# Side-chain swaps in an antibody Fv against a Streptomyces SUKH-3 protein

The target was a SUKH-3 domain-containing protein from Streptomyces: MLVPPPGPFDAAVRFITTYGLLNLTHPSDPESKLITNPTGGYEGDFGEIADLSRELGKRLFRIGYDLPDAGIFVVAEDGEFYCIHHAGVHYLGSDEFEFFGNWVKGDMQSV

The starting Fv, with heavy (HC) and light (LC) chains each numbered sequentially: VH: QVQLQESGPGLVKPSETLSLTCTVSGGSITRPSYYWTWIRQSPGKGLEWIGHIHYSGSTNYNPSLKSRLTISIDTSKTQFSLKLSSVTAADTAIYYCVRFAGPIGLDIWGQGTMVTVSS VL: DIQMTQSPSSLSASVGDRVTITCQASQDVGGYLNWYQQKPGKAPKLLIYDTVMLETGVPSRFSGSGSGTDFTFTISSLQPEDIATYFCQHNYDYSVAFGGGTKVEIK

Predicted complex (target, then binder):
């Protein structure tokens, strides 16, 4: 059974050092926001992240959350991005450009 | 622009039920991140969280008030409400309805309404 | 229940001074710690969320820091429009509580 790592792996460090602590407003919806704060988020999200880590067999690191749909955003140790929310788990791309692009477009692939 | 407005009687007699409604305009009341919140403020107790409701109907209440408290939501009217039974002078306060936006917290406040409990 | 102890209860400082307010939680609240400004006759206004994040439109002279149980709010250079009462607030464990507030005045 996998648990969240005590410290960040390289993919997480690279993302957070470049994009951490931002409040990004969606260009088409001013109420839609992406908050890239790894130390903030929805209560219970570490449990959700641990469950997904176990299902994928990969280490995951929280990179942020969104509003108003309560998405939990994570990067895997292989550089893949995922969103966890009430409608399920969605794949968001294999690098940060695909991640941001898919968030803007709302283009999420169910996992 | 999302706005919240409190309405209800400003004077309530001891032992009766305090009843307030909050009307939400300019935005959706049915988004997963939002908890629709009642806060009150008095000179003796400062800011006090009363409780909140999610559009699903799920509630969380301040334990000190829970036995007298009902928070309800009516998504068709974009409103949520507060009922606090068996009031005393200690319930005299300014009552605010507030949007709780997940980790961002209490981001949109109503103007507040004064409720006085007096004979 | 998680109690929030905020200090000082009031302070008086000159324009340009650095002002520091502290908040202590009775148990670890993670990063779920916010700061609000309230001017007389008005509802509180969110300034800082997630301990460190500035709300949109909030001047950069306001900042937050801390972790666990100990949190700090700083105004780097006090301005006349910053006269207000400031509150910390946690939103941990499906509950909400506020600190007692700090009145900030200009001498």
């Amino acid at each position: 059974m996998l648990v969240p790592p005590p410290g960040p792996f390289d993919a997480a460090v690279r993302f957070i050092t470049t994009y951490g602590l931002l409040n990004l407003t969606h260009p088409s919806d001013p109420e839609s926001k992406l908050i890239t704060n790894p130390t903030g988020g929805y209560e219970g999200d570490f449990g959700e992240i641990a469950d997904l880590s176990r299902e994928l067999g990969k280490r995951l690191f929280r990179i942020g959350y969104d509003l108003p749909d309560a998405g939990i955003f994570v990067v895997a140790e292989d550089g893949e991005f995922y969103c966890i929310h009430h409608a399920g788990v969605h794949y968001l791309g294999s690098d940060e450009f695909e991640f941001f692009g898919n968030w803007v477009k709302g283009d999420m692939q169910s996992v | 622009q999302v706005q919240l407005q409190e309405s209800g009687p400003g004077l309530v007699k001891p032992s009766e039920t305090l009843s307030l409604t909050c009307t939400v305009s300019g935005g959706s009341i049915t988004r997963p991140s939002y908890y629709w919140t009642w806060i009150r403020q008095s000179p003796g107790k400062g800011l006090e969280w009363i409780g909140h409701i999610h559009y699903s109907g799920s509630t969380n209440y301040n334990p000190s008030l829970k036995s007298r408290l009902t928070i309800s939501i009516d998504t068709s009217k974009t409103q949520f409400s507060l009922k606090l039974s068996s009031v005393t002078a200690a319930d005299t306060a300014i009552y605010y309805c507030v949007r709780f936006a997940g980790p961002i917290g209490l981001d949109i406040w109503g103007q507040g309404t004064m409720v006085t409990v007096s004979s | 229940d998680i109690q929030m102890t905020q200090s000082p209860s009031s302070l008086s400082a000159s324009v340009g001074d650095r002002v520091t307010i502290t908040c202590q939680a009775s148990q670890d609240v993670g990063g779920y710690l916010n700061w609000y400004q309230q001017k007389p006759g008005k509802a509180p206004k969110l300034l800082i969320y997630d301990t460190v994040m500035l709300e949109t439109g909030v001047p950069s002279r306001f900042s937050g820091s801390g972790s666990g149980t100990d949190f700090t709010f700083t105004i780097s250079s006090l301005q006349p429009e910053d006269i207000a009462t400031y509150f910390c607030q946690h939103n941990y464990d499906y509950s909400v509580a506020f600190g007692g507030g700090t009145k900030v005045e200009i001498k």

All structures and binding effects here are computed predictions, not measurements, and they may be mistaken.

1. Following HC I104L, the target was predicted to be bound about as well as by the starting design. In CDR-H3, isoleucine had rested against target L67, and leucine also reached I35 and Y65. Either shape seemed to suit this hydrophobic patch, and I104 stayed.

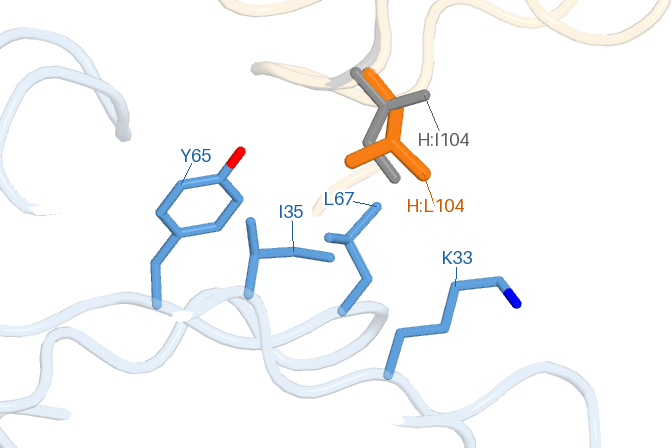
HC I104L beside target I35, Y65 and L67, with the old side chain gray, the new one orange and target residues blue. These views use one predicted model apiece and draw its polar contacts as dashes; the discussion ignores those that don't recur across predictions.

2. In the LC D50E variant, modelled binding was stronger. This CDR-L2 aspartate had hydrogen-bonded to target N37 and Y65 and packed against Y65. Glutamate kept all that, touched G40 and bonded to the G41 backbone. Its extra methylene probably brought the carboxylate within reach of this exposed glycine loop. Although LC Y94 lost a backbone hydrogen bond to target E43, the mutant became the working design.

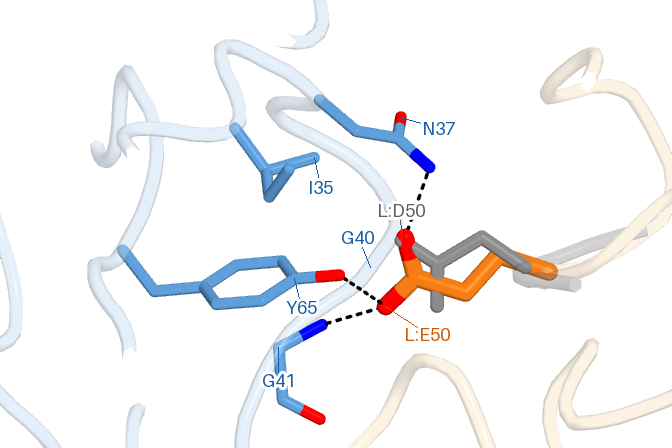
LC D50E with target N37, G40, G41 and Y65.

3. The HC G27R plus LC T56I mutant looked like a wash in the predictions. In CDR-H1, glycine had grazed target E31, and arginine found no steady partner despite the opposite charge. In CDR-L2, threonine had skimmed target N23 and K33, while isoleucine settled against N23. Neither swap was kept.

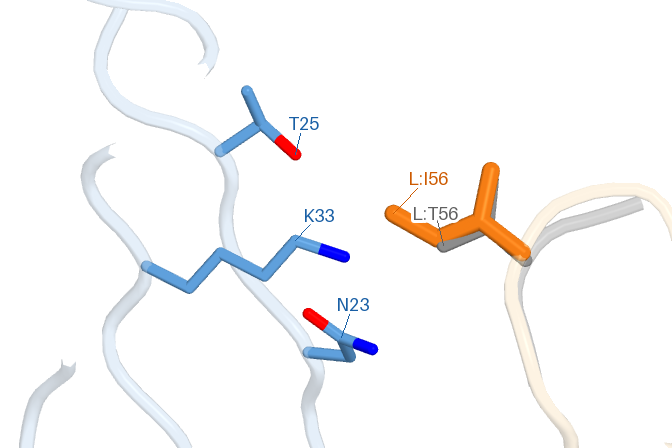
LC T56I with target N23, T25 and K33.

4. Introducing LC D93N left the predicted affinity essentially unchanged. This CDR-L3 aspartate sat near the like charge of target E43 while hydrogen-bonding to it through the backbone. Asparagine removed the charge and kept the bond, so any repulsion was probably mild. D93 remained.

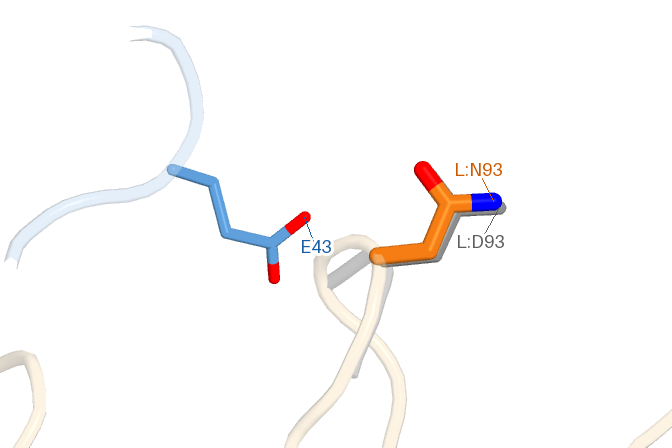
LC D93N next to target E43.

5. Once LC T51I was introduced, the computed interaction persisted much as before. Neither side chain at this CDR-L2 position engaged the target. Nearby, LC Y32 gained a hydrogen bond to the target's E43 backbone while LC Y92 slipped off that residue. The swap was dropped.

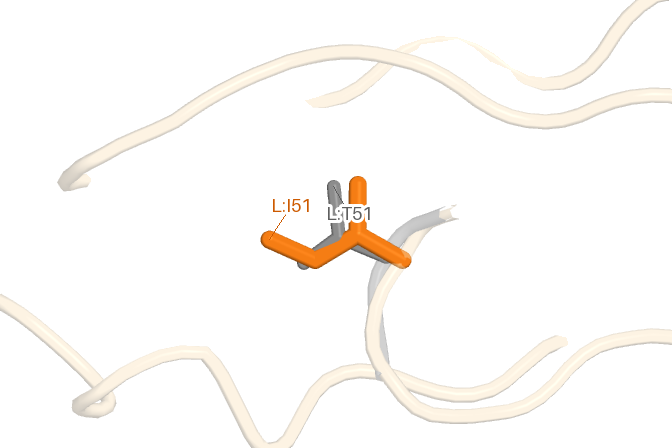
LC T51I, with no target residue near enough to draw.

6. When HC P103V went into the working design, predicted binding declined sharply. The CDR-H3 proline had nestled against target G41, Y42 and Y65, whereas the mutant could not be placed reliably on the target. Proline stacks well on aromatic rings and restrains its own backbone, and either property may have mattered. It stayed.

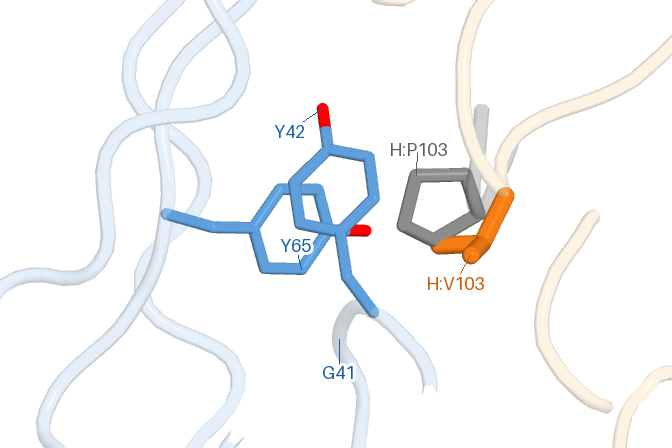
HC P103V with target G41, Y42 and Y65.

7. Following HC F100Q and LC G30N together, the target was expected to be bound better. These positions, in CDR-H3 and CDR-L1 respectively, made no steady target contact before or after, so the contacts did not explain the gain. An effect on loop shape was possible, but neither swap could be credited alone. Both entered the working design.

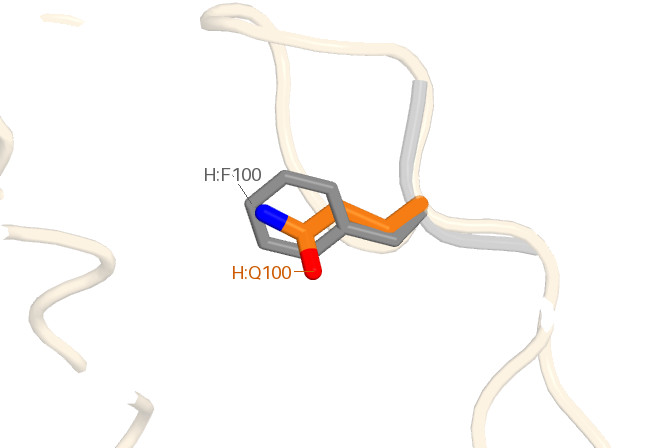
HC F100Q, with no target residue close enough to show.

8. In the HC P32Q plus LC D93N variant, modelled binding was about as strong as in the working design. The CDR-H1 proline had leaned on target D69. Glutamine did too, adding contact with A70 and a main-chain hydrogen bond to P68, while LC N93 kept its backbone bond to target E43. The extra contacts brought no evident benefit, and both swaps were left out.

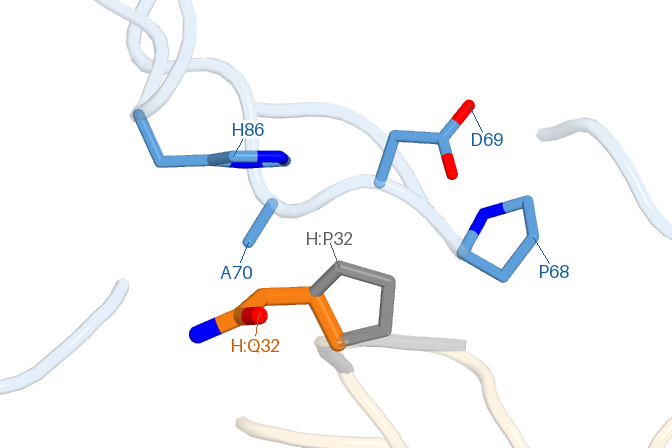
HC P32Q with target P68, D69, A70 and H86.

9. LC D93N alone, now in the updated working design, again looked like a wash computationally. The backbone bond to target E43 survived and the like-charge pairing disappeared. A main-chain contact can be fairly indifferent to its side chain, which fitted these results. D93 was retained.

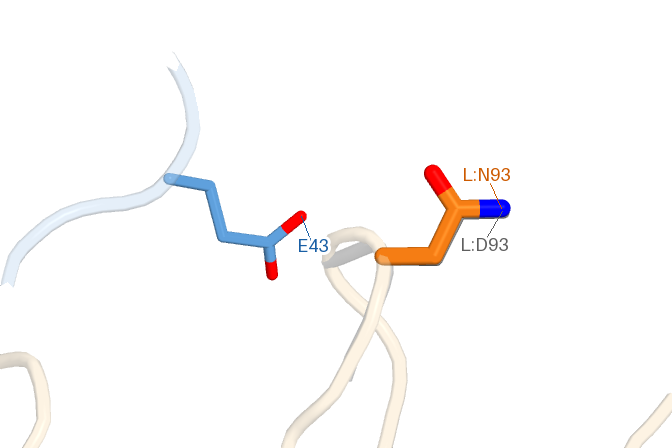
LC D93N and target E43.

10. Introducing LC Y32S left the expected affinity about the same. The CDR-L1 tyrosine had covered target G41 and E43 and hydrogen-bonded to the G41 backbone. Little serine lost all of this, though LC Y94 came to rest on E43 and may have compensated. The tyrosine appeared dispensable, but there was no gain to carry forward.

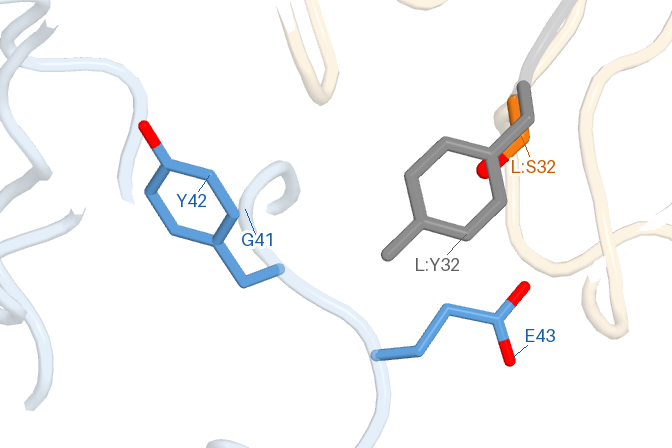
LC Y32S with target G41, Y42 and E43.

11. Once HC R99M and LC Y92W were introduced, the predicted interaction weakened greatly. Neutral methionine could not maintain the salt bridge from CDR-H3 R99 to target E31, and HC R31 switched from target D69 to E31. In CDR-L3, tryptophan lay against target E43 as tyrosine had. The disrupted charge pairing was the likelier cause, though the swaps were not separated. Both were discarded.

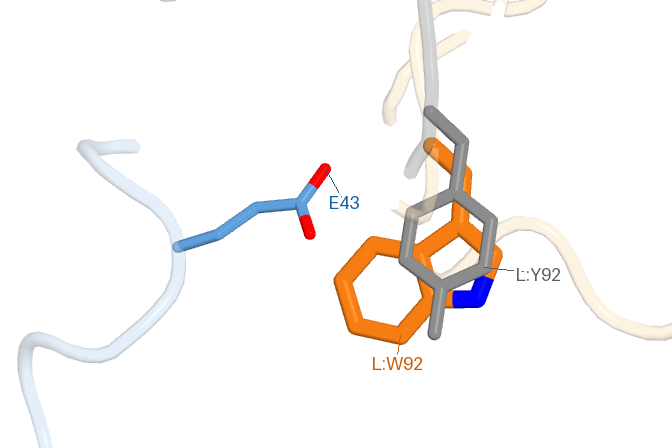
LC Y92W beside target E43.

12. When HC S33R and HC P103L were put in together, computed binding fell steeply. The CDR-H1 serine had fitted against target Y42, L67 and P68, hydrogen-bonding to Y42 and the backbone of P68 and A70. The mutant had no dependable pose, so its contacts could not be read. Arginine may have overfilled that niche, but losing the proline against target G41, Y42 and Y65 could have been enough. Neither swap survived.

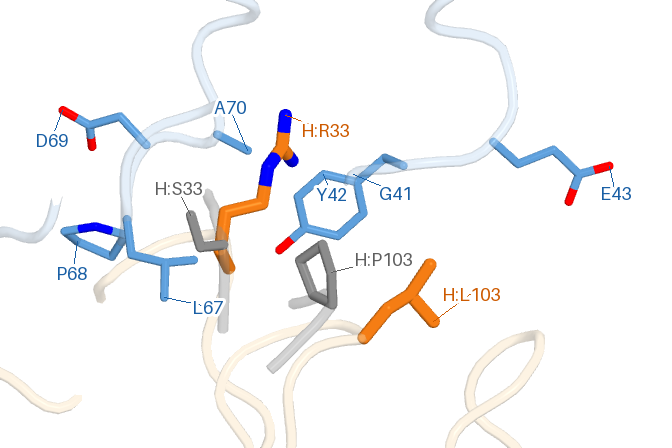
HC S33R and P103L with target G41, Y42, L67, P68 and A70.

13. Following LC Y49F, the target was predicted to be bound better than by the working design. This framework tyrosine had hydrogen-bonded to target N23. Without the hydroxyl, the ring packed against N23 and I35, and the adjoining CDR-L2 engaged: LC L54 made a backbone hydrogen bond to target N23, LC E55 a salt bridge to target K33, and LC T56 a hydrogen bond to that lysine. Removing the hydroxyl plausibly let the loop settle against these strands. The swap joined the working design.

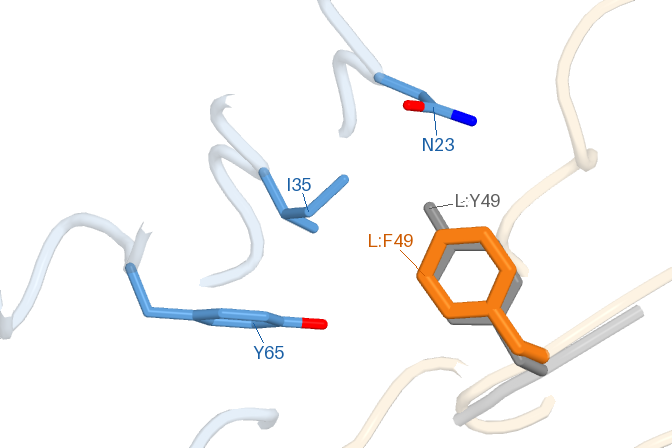
LC Y49F with target N23, I35 and Y65.

14. In the LC E55D variant, modelled binding was about as strong as before. The shorter aspartate lost the salt bridge to target K33 and only brushed N23, and LC F49 came away from N23 too. That bridge evidently contributed little by itself, but E55 stayed.

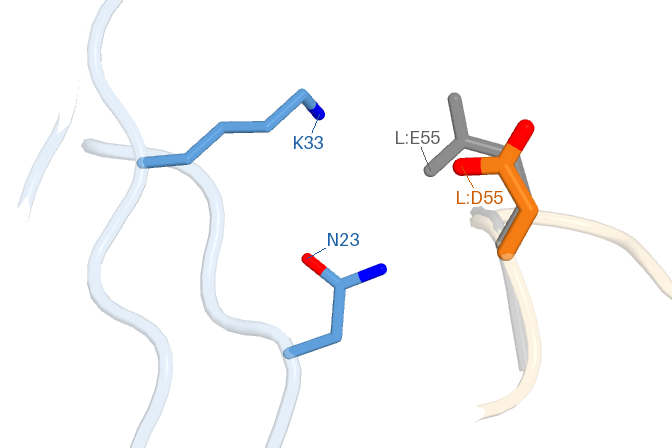
LC E55D with target N23 and K33.

15. The HC P103V mutant, made from the current working design, looked like a big step backward in the predictions. This time the pose was readable: valine touched target G41 and Y42 but missed Y65, and HC S33 lost contact with target L67. The branched side chain apparently could not reproduce the fit of the ring. Proline was kept.

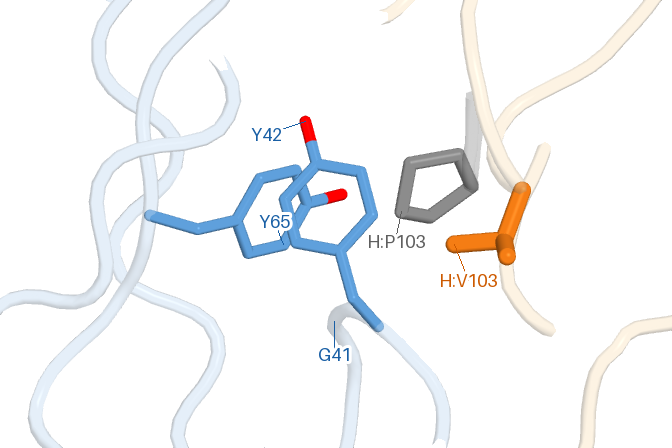
HC P103V alongside target G41, Y42 and Y65.

16. Introducing LC Y32K made no real difference to predicted affinity. Lysine retained the hydrogen bond to the target's G41 backbone, gave up tyrosine's packing on G41 and E43, and formed no salt bridge with E43. LC Y94 again moved onto that glutamate. The position seemed permissive, and Y32 remained.

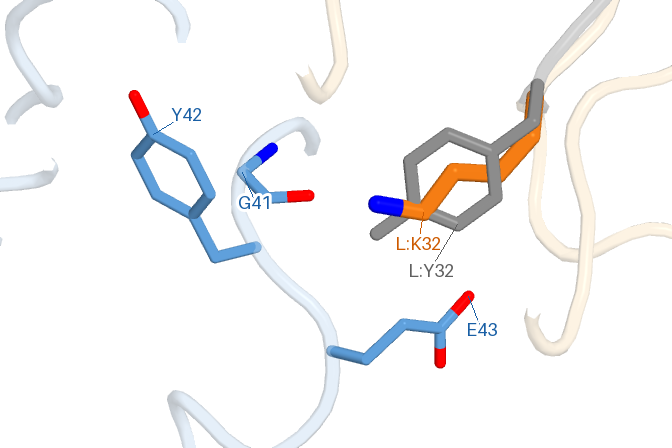
LC Y32K near target G41, Y42 and E43.

17. Once LC T56Y was introduced, the computed interaction weakened. Threonine's hydrogen bond to target K33 vanished, and the long aromatic side chain merely grazed N23. Isoleucine had been tolerated here in a double mutant before that bond formed, so the cost may have reflected the lost bond, tyrosine's bulk or both. T56 stayed.

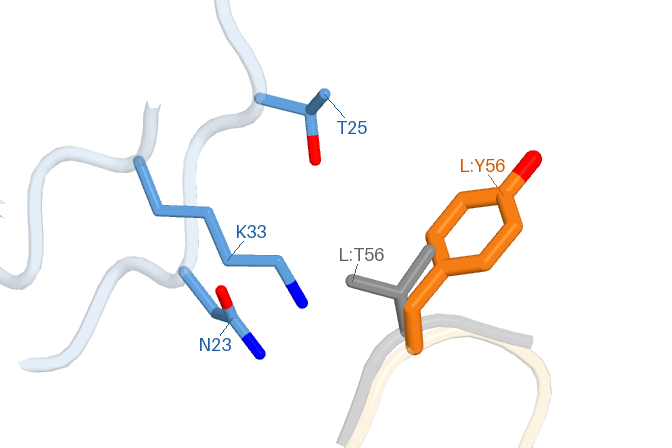
LC T56Y with target N23, T25 and K33.

18. When HC A101I was introduced, predicted binding declined markedly. The CDR-H3 alanine had scarcely reached target L67. Isoleucine packed against it, but HC S33 lost both its own L67 contact and its hydrogen bond to the target's A70 backbone, and HC V2 left target E31. The added bulk probably pushed CDR-H1 out of place, and alanine was retained.

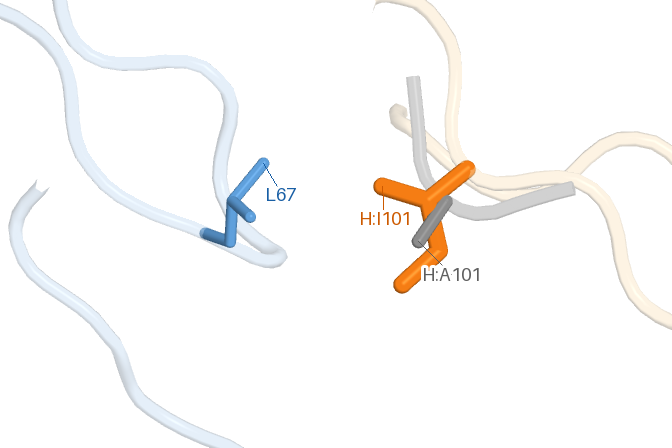
HC A101I beside target L67.

The best design overall carried HC F100Q with LC G30N, Y49F and D50E. It was predicted to bind far better than the start, with a confidently modelled interface.

Its sequence: VH: QVQLQESGPGLVKPSETLSLTCTVSGGSITRPSYYWTWIRQSPGKGLEWIGHIHYSGSTNYNPSLKSRLTISIDTSKTQFSLKLSSVTAADTAIYYCVRQAGPIGLDIWGQGTMVTVSS VL: DIQMTQSPSSLSASVGDRVTITCQASQDVNGYLNWYQQKPGKAPKLLIFETVMLETGVPSRFSGSGSGTDFTFTISSLQPEDIATYFCQHNYDYSVAFGGGTKVEIK

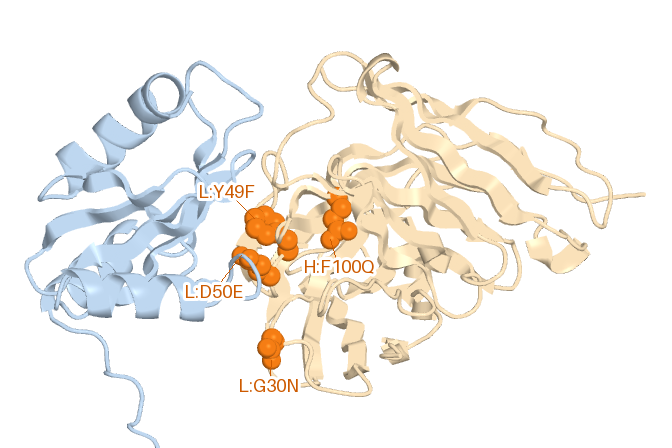
The final complex, with the target pale blue, the binder pale orange and the side chains that differ from the start as orange spheres.

For this target, the predictions favored a close fit around its Y42, Y65 and L67: proline at HC 103, small alanine at HC 101, and isoleucine or leucine at HC 104. They also supported keeping HC S33 against the target's P68 loop and a positive HC R99 opposite target E31, although those were changed only in double mutants. On the light chain, they favored the longer acid, glutamate, at 50 to reach target G41, phenylalanine at 49 against target N23 and I35, and threonine at 56 beside target K33. HC Q100 and LC N30 were favored as a pair, for reasons the contacts left open.

LC 32, 51, 55 and 93 tolerated the swaps tried without benefiting. The changes to avoid, by these predictions, were replacing HC P103, adding bulk at HC 101 or LC 56, and probably removing the charge at HC 99. Extra contact alone did not make a better design, particularly when it came at a neighbor's expense.